User: What is the target, and where does the binder sit?

Advisor: It is a PqqD family protein from Microcoleaceae, possibly just one domain. The site is a mostly helical face running from Val66 to Ala81, with Tyr30 and Leu32 on a neighboring strand. Binding is never measured here: structures and outcomes alike are computed.

User: The target sequence is: MPKFYIPKYVTTTILEDVIILMDLRKNTYYALKDSAVEFWQALEKYDSFDLAINEVSKSYNASKDVIKKDMENFVFSLLKAGLLDRRPTGI

The starting binder, a nanobody numbered sequentially, is: QVQLVESGGGLVQAGDSLRLSCAASGRTYSLLSMGWFRQAPGKERERVASIDLYINSPDYADSVKGRFTISRDNAKRTLYLQMNTLKPEDTAVYYCAAEEDREWAYWGQGTQVTVSS

Binder Ser30, in CDR1, grazes target Asn73. Tell me if Ser30Gly compromises predicted binding.

Advisor: No, it greatly strengthens it in the model. Gly30 makes a backbone hydrogen bond to Asn73, probably because losing the side chain lets the loop approach. The change is kept.

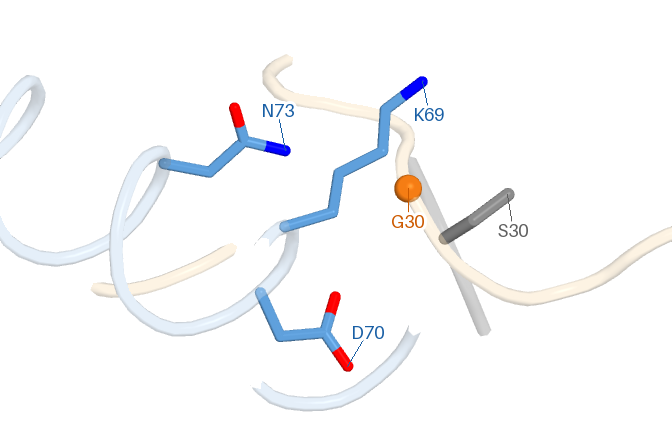
Ser30Gly near target Lys69, Asp70 and Asn73, with the old side chain gray, the new orange and target residues blue. These views use one predicted model apiece and draw its polar contacts as dashes; the text counts only contacts that most of the models share.

User: Binder Tyr54, in CDR2, hydrogen-bonds to target Asp70 and Asn73 and packs against both and Phe74. Does Tyr54Leu bind less or more avidly than the best design so far?

Advisor: Far less avidly, by prediction. No reliable pose emerges. Leucine may fit this partly polar patch poorly.

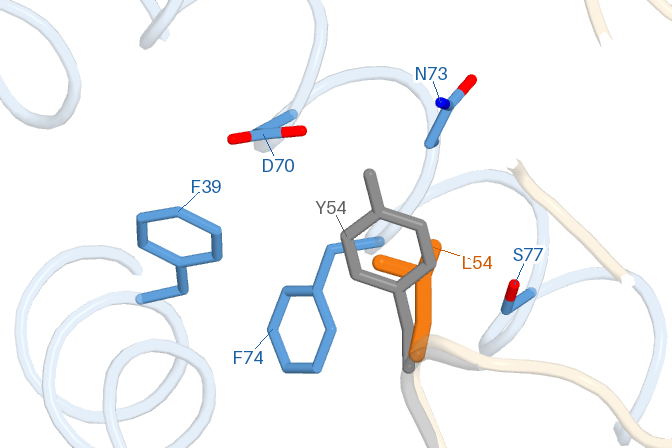
Tyr54Leu overlaid on the earlier pose, near target Asp70, Asn73 and Phe74.

User: Binder Gly30 has that backbone bond to target Asn73. With Gly30Gln, would the binder hold on more firmly?

Advisor: No, the modelled hold is far weaker, with no convincing pose. Glutamine probably crowds a spot where the backbone comes close.

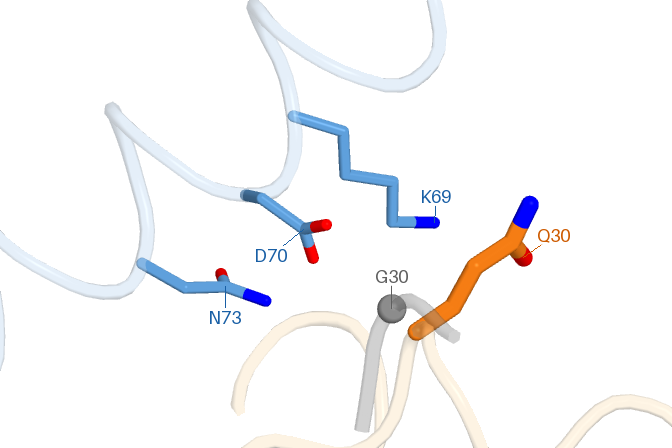
Gly30Gln overlaid on the earlier pose, near target Asp70 and Asn73.

User: Binder Leu32 packs against target Asn73 and Phe76, and binder Ile55 against target Tyr30, Leu32 and Ser77. With Leu32Ile and Ile55Tyr, does the binder become less sticky?

Advisor: Yes, it is predicted to be far less sticky, and its placement is uncertain. Either new shape could disrupt the hydrophobic packing.

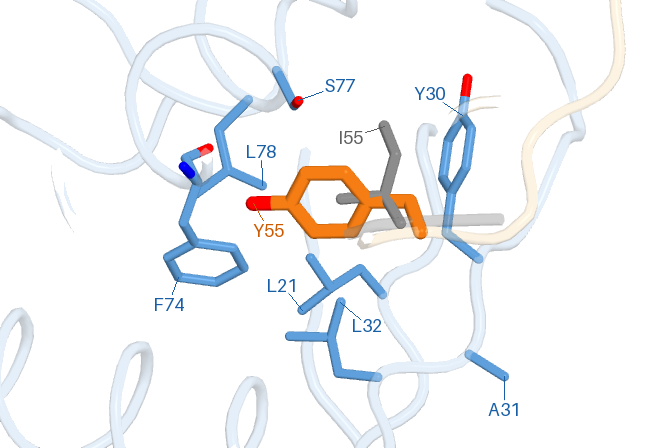
Ile55Tyr overlaid on the earlier pose, near target Tyr30, Leu32 and Ser77.

User: Binder Leu31 brushes target Asn73, and binder Asp52 hydrogen-bonds to target Ser77. Would Leu31Phe with Asp52Thr bind less well?

Advisor: Yes, far less well in the model. Phe31 only brushes Asn73, Thr52 only skims Ser77 and Lys80, and binder Tyr54 loses its bond to Asn73. Either change could be responsible.

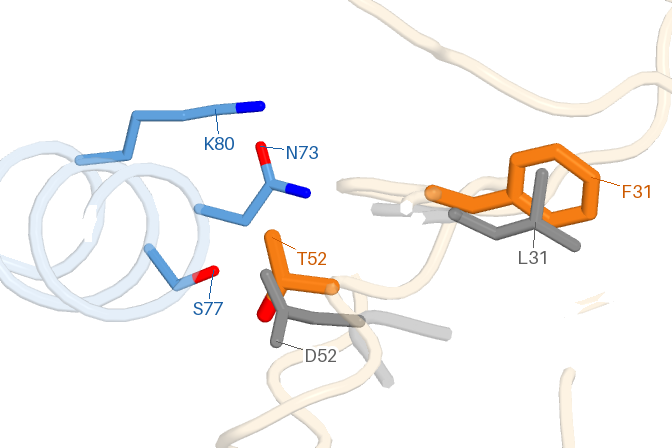
Asp52Thr and Leu31Phe near target Asn73, Ser77 and Lys80.

User: Tell me if Asp52Thr alone, at that Ser77 contact, compromises binding.

Advisor: No, predicted binding is about the same, and Asp52 stays. Thr52 packs against Ser77. Binder Tyr54 loses its Asn73 bond but meets target Phe39, while binder Gly30 gains a backbone bond to target Asp70. The previous loss therefore probably involves Phe31.

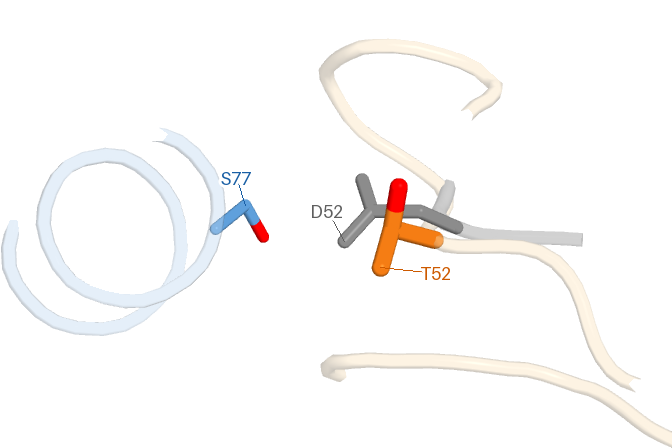
Asp52Thr beside target Ser77.

User: Back to binder Tyr54, against target Asp70, Asn73 and Phe74. Does Tyr54Met bind less or more avidly?

Advisor: The prediction is far less avidly, without a dependable pose. A flexible chain may replace the rigid ring poorly.

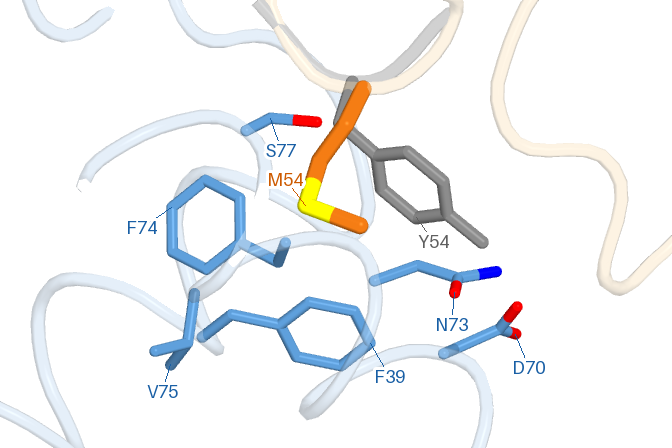
Tyr54Met overlaid on the earlier pose, near target Asp70, Asn73 and Phe74.

User: Binder Ser57 rests on target Tyr30. Would Ser57Ile, with Tyr54Lys at the same Asp70 patch, give a firmer hold?

Advisor: No, a far weaker one is expected, and no pose is trustworthy. Lysine could in principle pair with Asp70, but its effect cannot be separated from isoleucine's.

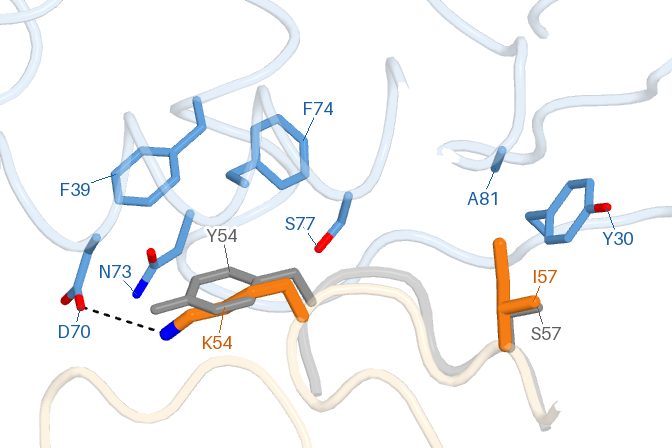
Tyr54Lys and Ser57Ile with target Tyr30, Asp70, Asn73 and Phe74.

User: With Tyr54Asp alone, replacing the ring that touches target Asp70 and Phe74, does the binder become less sticky?

Advisor: Yes, far less sticky by prediction, with no settled pose. Aspartate may repel Asp70, and it offers Phe74 little hydrophobic surface.

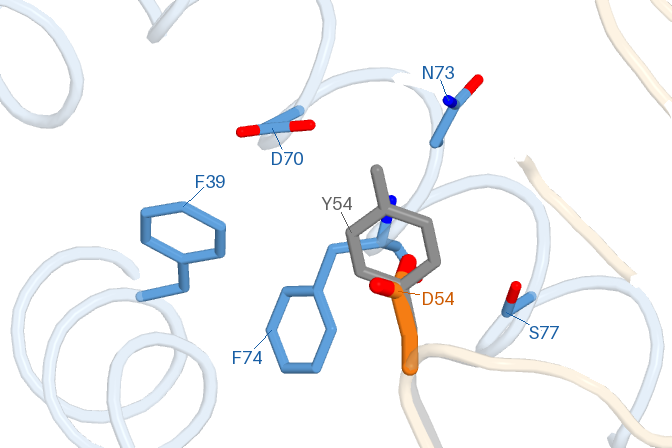
Tyr54Asp overlaid on the earlier pose, near target Asp70 and Phe74.

User: Binder Asp101, in CDR3, forms a salt bridge with target Lys69. Would Asp101Arg bind less well?

Advisor: Yes, computed binding is weaker. Arg101 puts a positive charge near Lys69, probably turning attraction into repulsion.

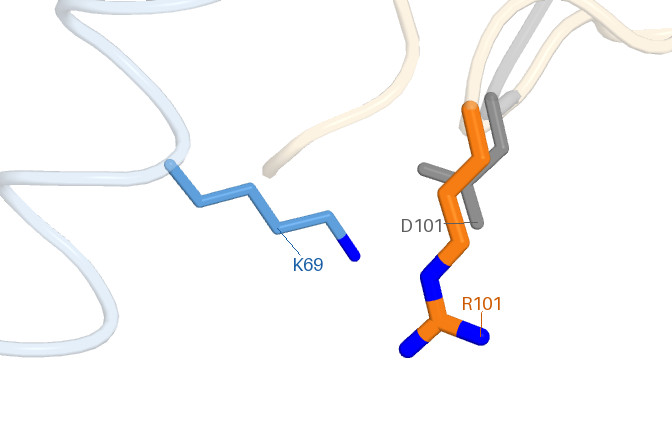
Asp101Arg beside target Lys69.

User: Tell me if Ser57His with Asp101Glu, at those target Tyr30 and Lys69 contacts, compromises binding.

Advisor: Yes, severely in the model, which finds no reliable pose. Glutamate keeps the charge, so its extra length or histidine's bulk may be responsible.

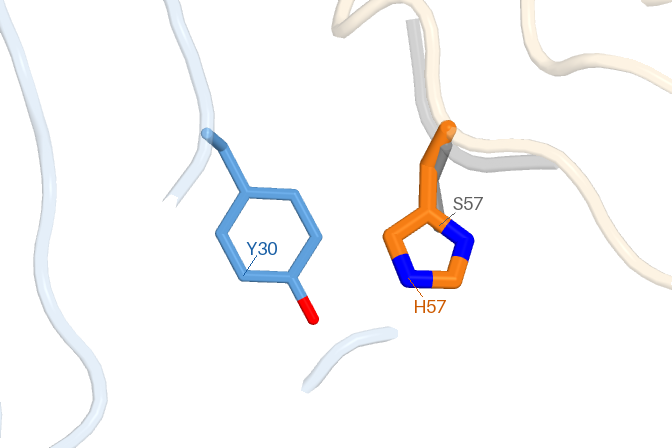
Ser57His overlaid on the earlier pose, beside target Tyr30.

User: Binder Tyr54 still bonds to target Asp70 and Asn73, and binder Asn56 grazes target Ala31. Does Tyr54Pro with Asn56Glu bind less or more avidly?

Advisor: More avidly, by prediction, and both changes are kept. Pro54 packs against target Asn73, Phe74 and Ser77, while Glu56 makes no lasting contact. Binder Gly30 and Leu31 gain backbone bonds to Asp70 and Asn73, respectively. Compact, rigid proline may let CDR1 settle closer, though neither change is tested alone.

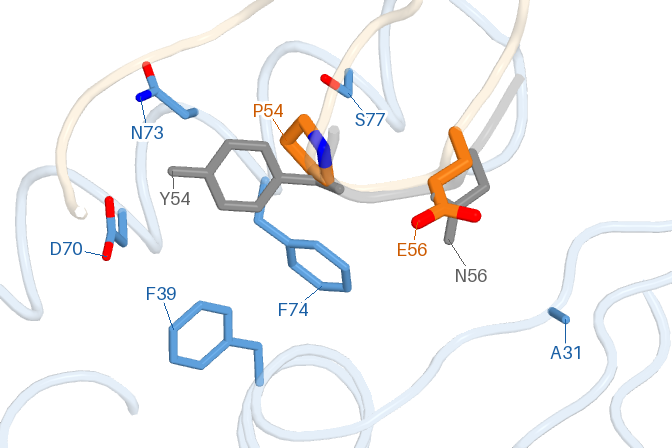
Tyr54Pro and Asn56Glu near target Ala31, Asn73, Phe74 and Ser77.

User: In this new best design so far, binder Tyr29 packs against target Val66, and binder Leu31 has its Asn73 bond. Would Tyr29Ser with Leu31Tyr hold more firmly?

Advisor: No, the predicted hold is far weaker, with no credible pose. Lost packing at 29 or added bulk at 31 could explain it.

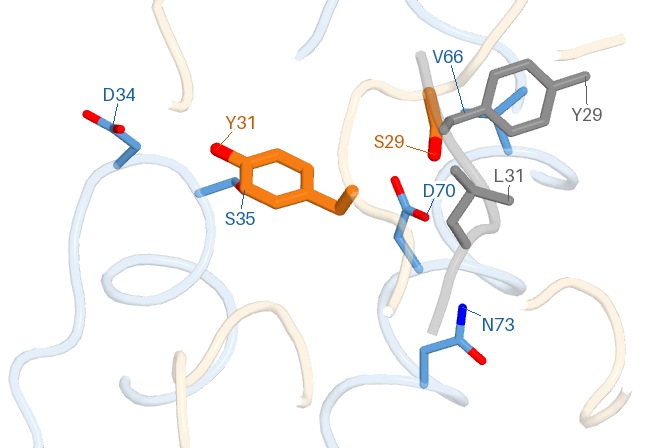
Leu31Tyr and Tyr29Ser overlaid on the earlier pose, near target Val66, Asp70 and Asn73.

User: Binder Ala105 has no regular target contact. With Ala105Ser and Tyr29Ser, at the Val66 contact, does the binder become less sticky?

Advisor: Yes, far less sticky in the model. The pose shifts, and neither serine keeps a target contact. The binder loses Gly30's bond to Asp70, Leu31's to Asn73 and Glu100's packing against Lys69. Tyr29 may help seat the loop.

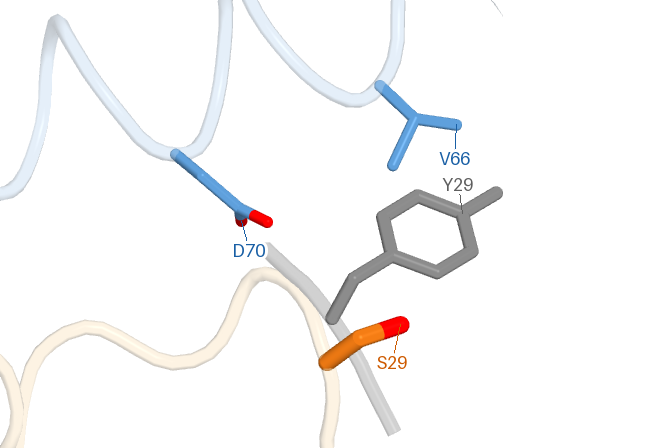
Tyr29Ser near target Val66 and Asp70.

User: Would Leu31Tyr, at the bond to target Asn73, bind less well when paired with that off-interface Ala105Ser?

Advisor: Yes, far less well by prediction, with no clear pose. Position 31 seems the likelier cause because it touches the target.

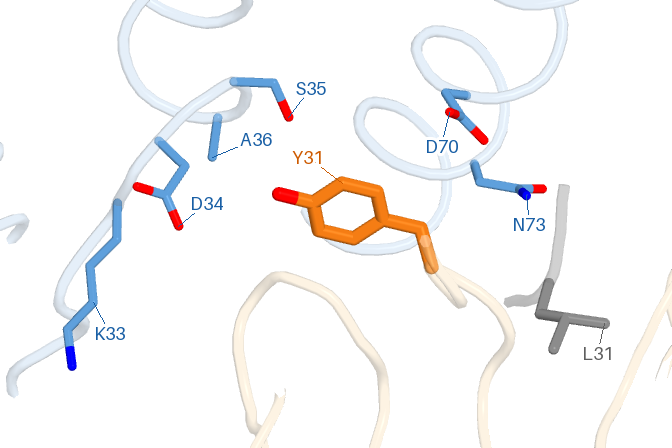
Leu31Tyr overlaid on the earlier pose, near target Ser35, Asp70 and Asn73.

User: Tell me if Tyr29Ser alone, replacing the ring on target Val66, compromises binding.

Advisor: Yes, predicted binding falls, though less than in either pairing. Ser29 just reaches target Asp70, and binder Leu31 loses its Asn73 bond. The ring probably supports the loop as well as covering Val66.

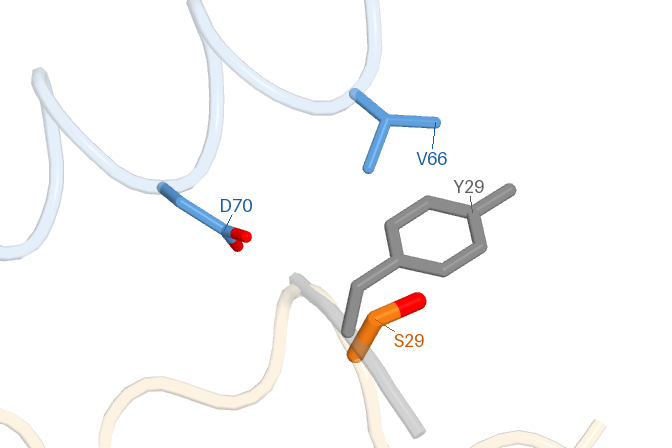
Tyr29Ser near target Val66 and Asp70.

User: And Leu31Tyr alone, where the backbone bonds to target Asn73: less or more avidly?

Advisor: Far less avidly in the model, again without a reliable pose. This change suffices to explain the losses in both its pairings. With the phenylalanine result, it suggests that aromatic rings fit poorly here.

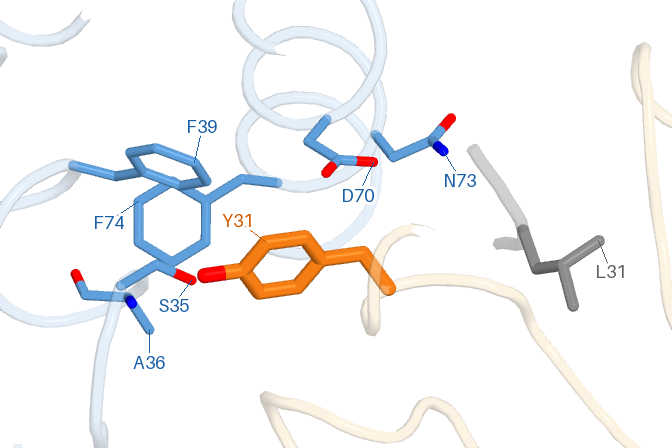
Leu31Tyr overlaid on the earlier pose, near target Phe39, Asp70 and Asn73.

User: Binder Pro54 packs against target Asn73, Phe74 and Ser77, and binder Ser57 now only brushes target Tyr30. Would Pro54Thr with Ser57Tyr hold more firmly?

Advisor: No, a far weaker hold is expected, in a different pose. Thr54 lies against target Pro2 and Arg86, while Tyr57 packs against Glu72, Asn73 and Phe76 and hydrogen-bonds to Asn73. These contacts do not reveal which change moves the binder.

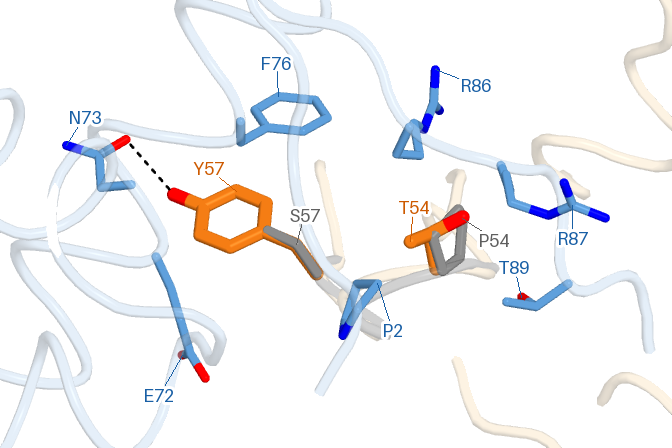
Pro54Thr and Ser57Tyr, with the old binder overlaid on the new pose, near target Pro2, Asn73, Phe76 and Arg86.

User: Which design is best overall?

Advisor: The one carrying Ser30Gly, Tyr54Pro and Asn56Glu. It is predicted to bind far better than the start, with moderate confidence in its interface.

Its sequence is: QVQLVESGGGLVQAGDSLRLSCAASGRTYGLLSMGWFRQAPGKERERVASIDLPIESPDYADSVKGRFTISRDNAKRTLYLQMNTLKPEDTAVYYCAAEEDREWAYWGQGTQVTVSS

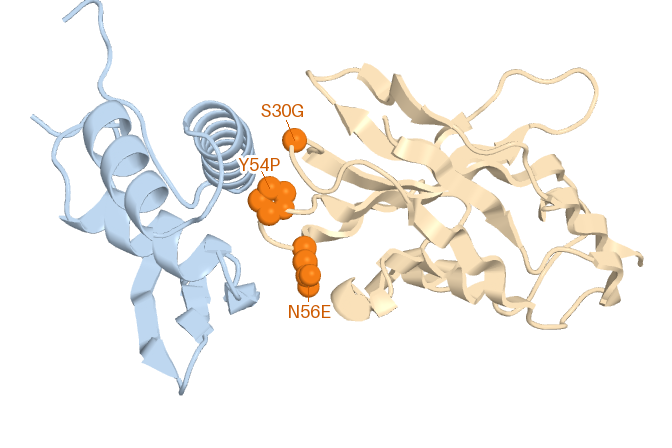
The final complex, target pale blue and binder pale orange, with side chains that differ from the start as orange spheres.

User: What does this target want from a binder?

Advisor: The predictions favor a CDR1 backbone close to target Asp70 and Asn73, with glycine at binder position 30, leucine at 31 and tyrosine at 29 covering target Val66. At binder 54 they favor proline, tested alongside Glu56, with tyrosine next.

Binder Leu32 and Arg102 pack against target Phe76, and binder Ile55 against target Tyr30, Leu32, Ser77 and Leu78, though none is tested alone. Acidic binder residues at 100 and 101 pair with target Lys69, and either aspartate or threonine at 52 suits target Ser77.

On the binder, the predictions argue against glutamine at 30, aromatics at 31, serine at 29, arginine at 101, and leucine, methionine or aspartate at 54. Larger residues at 57 appear only in pairs predicted to bind far worse, so their own effect is uncertain.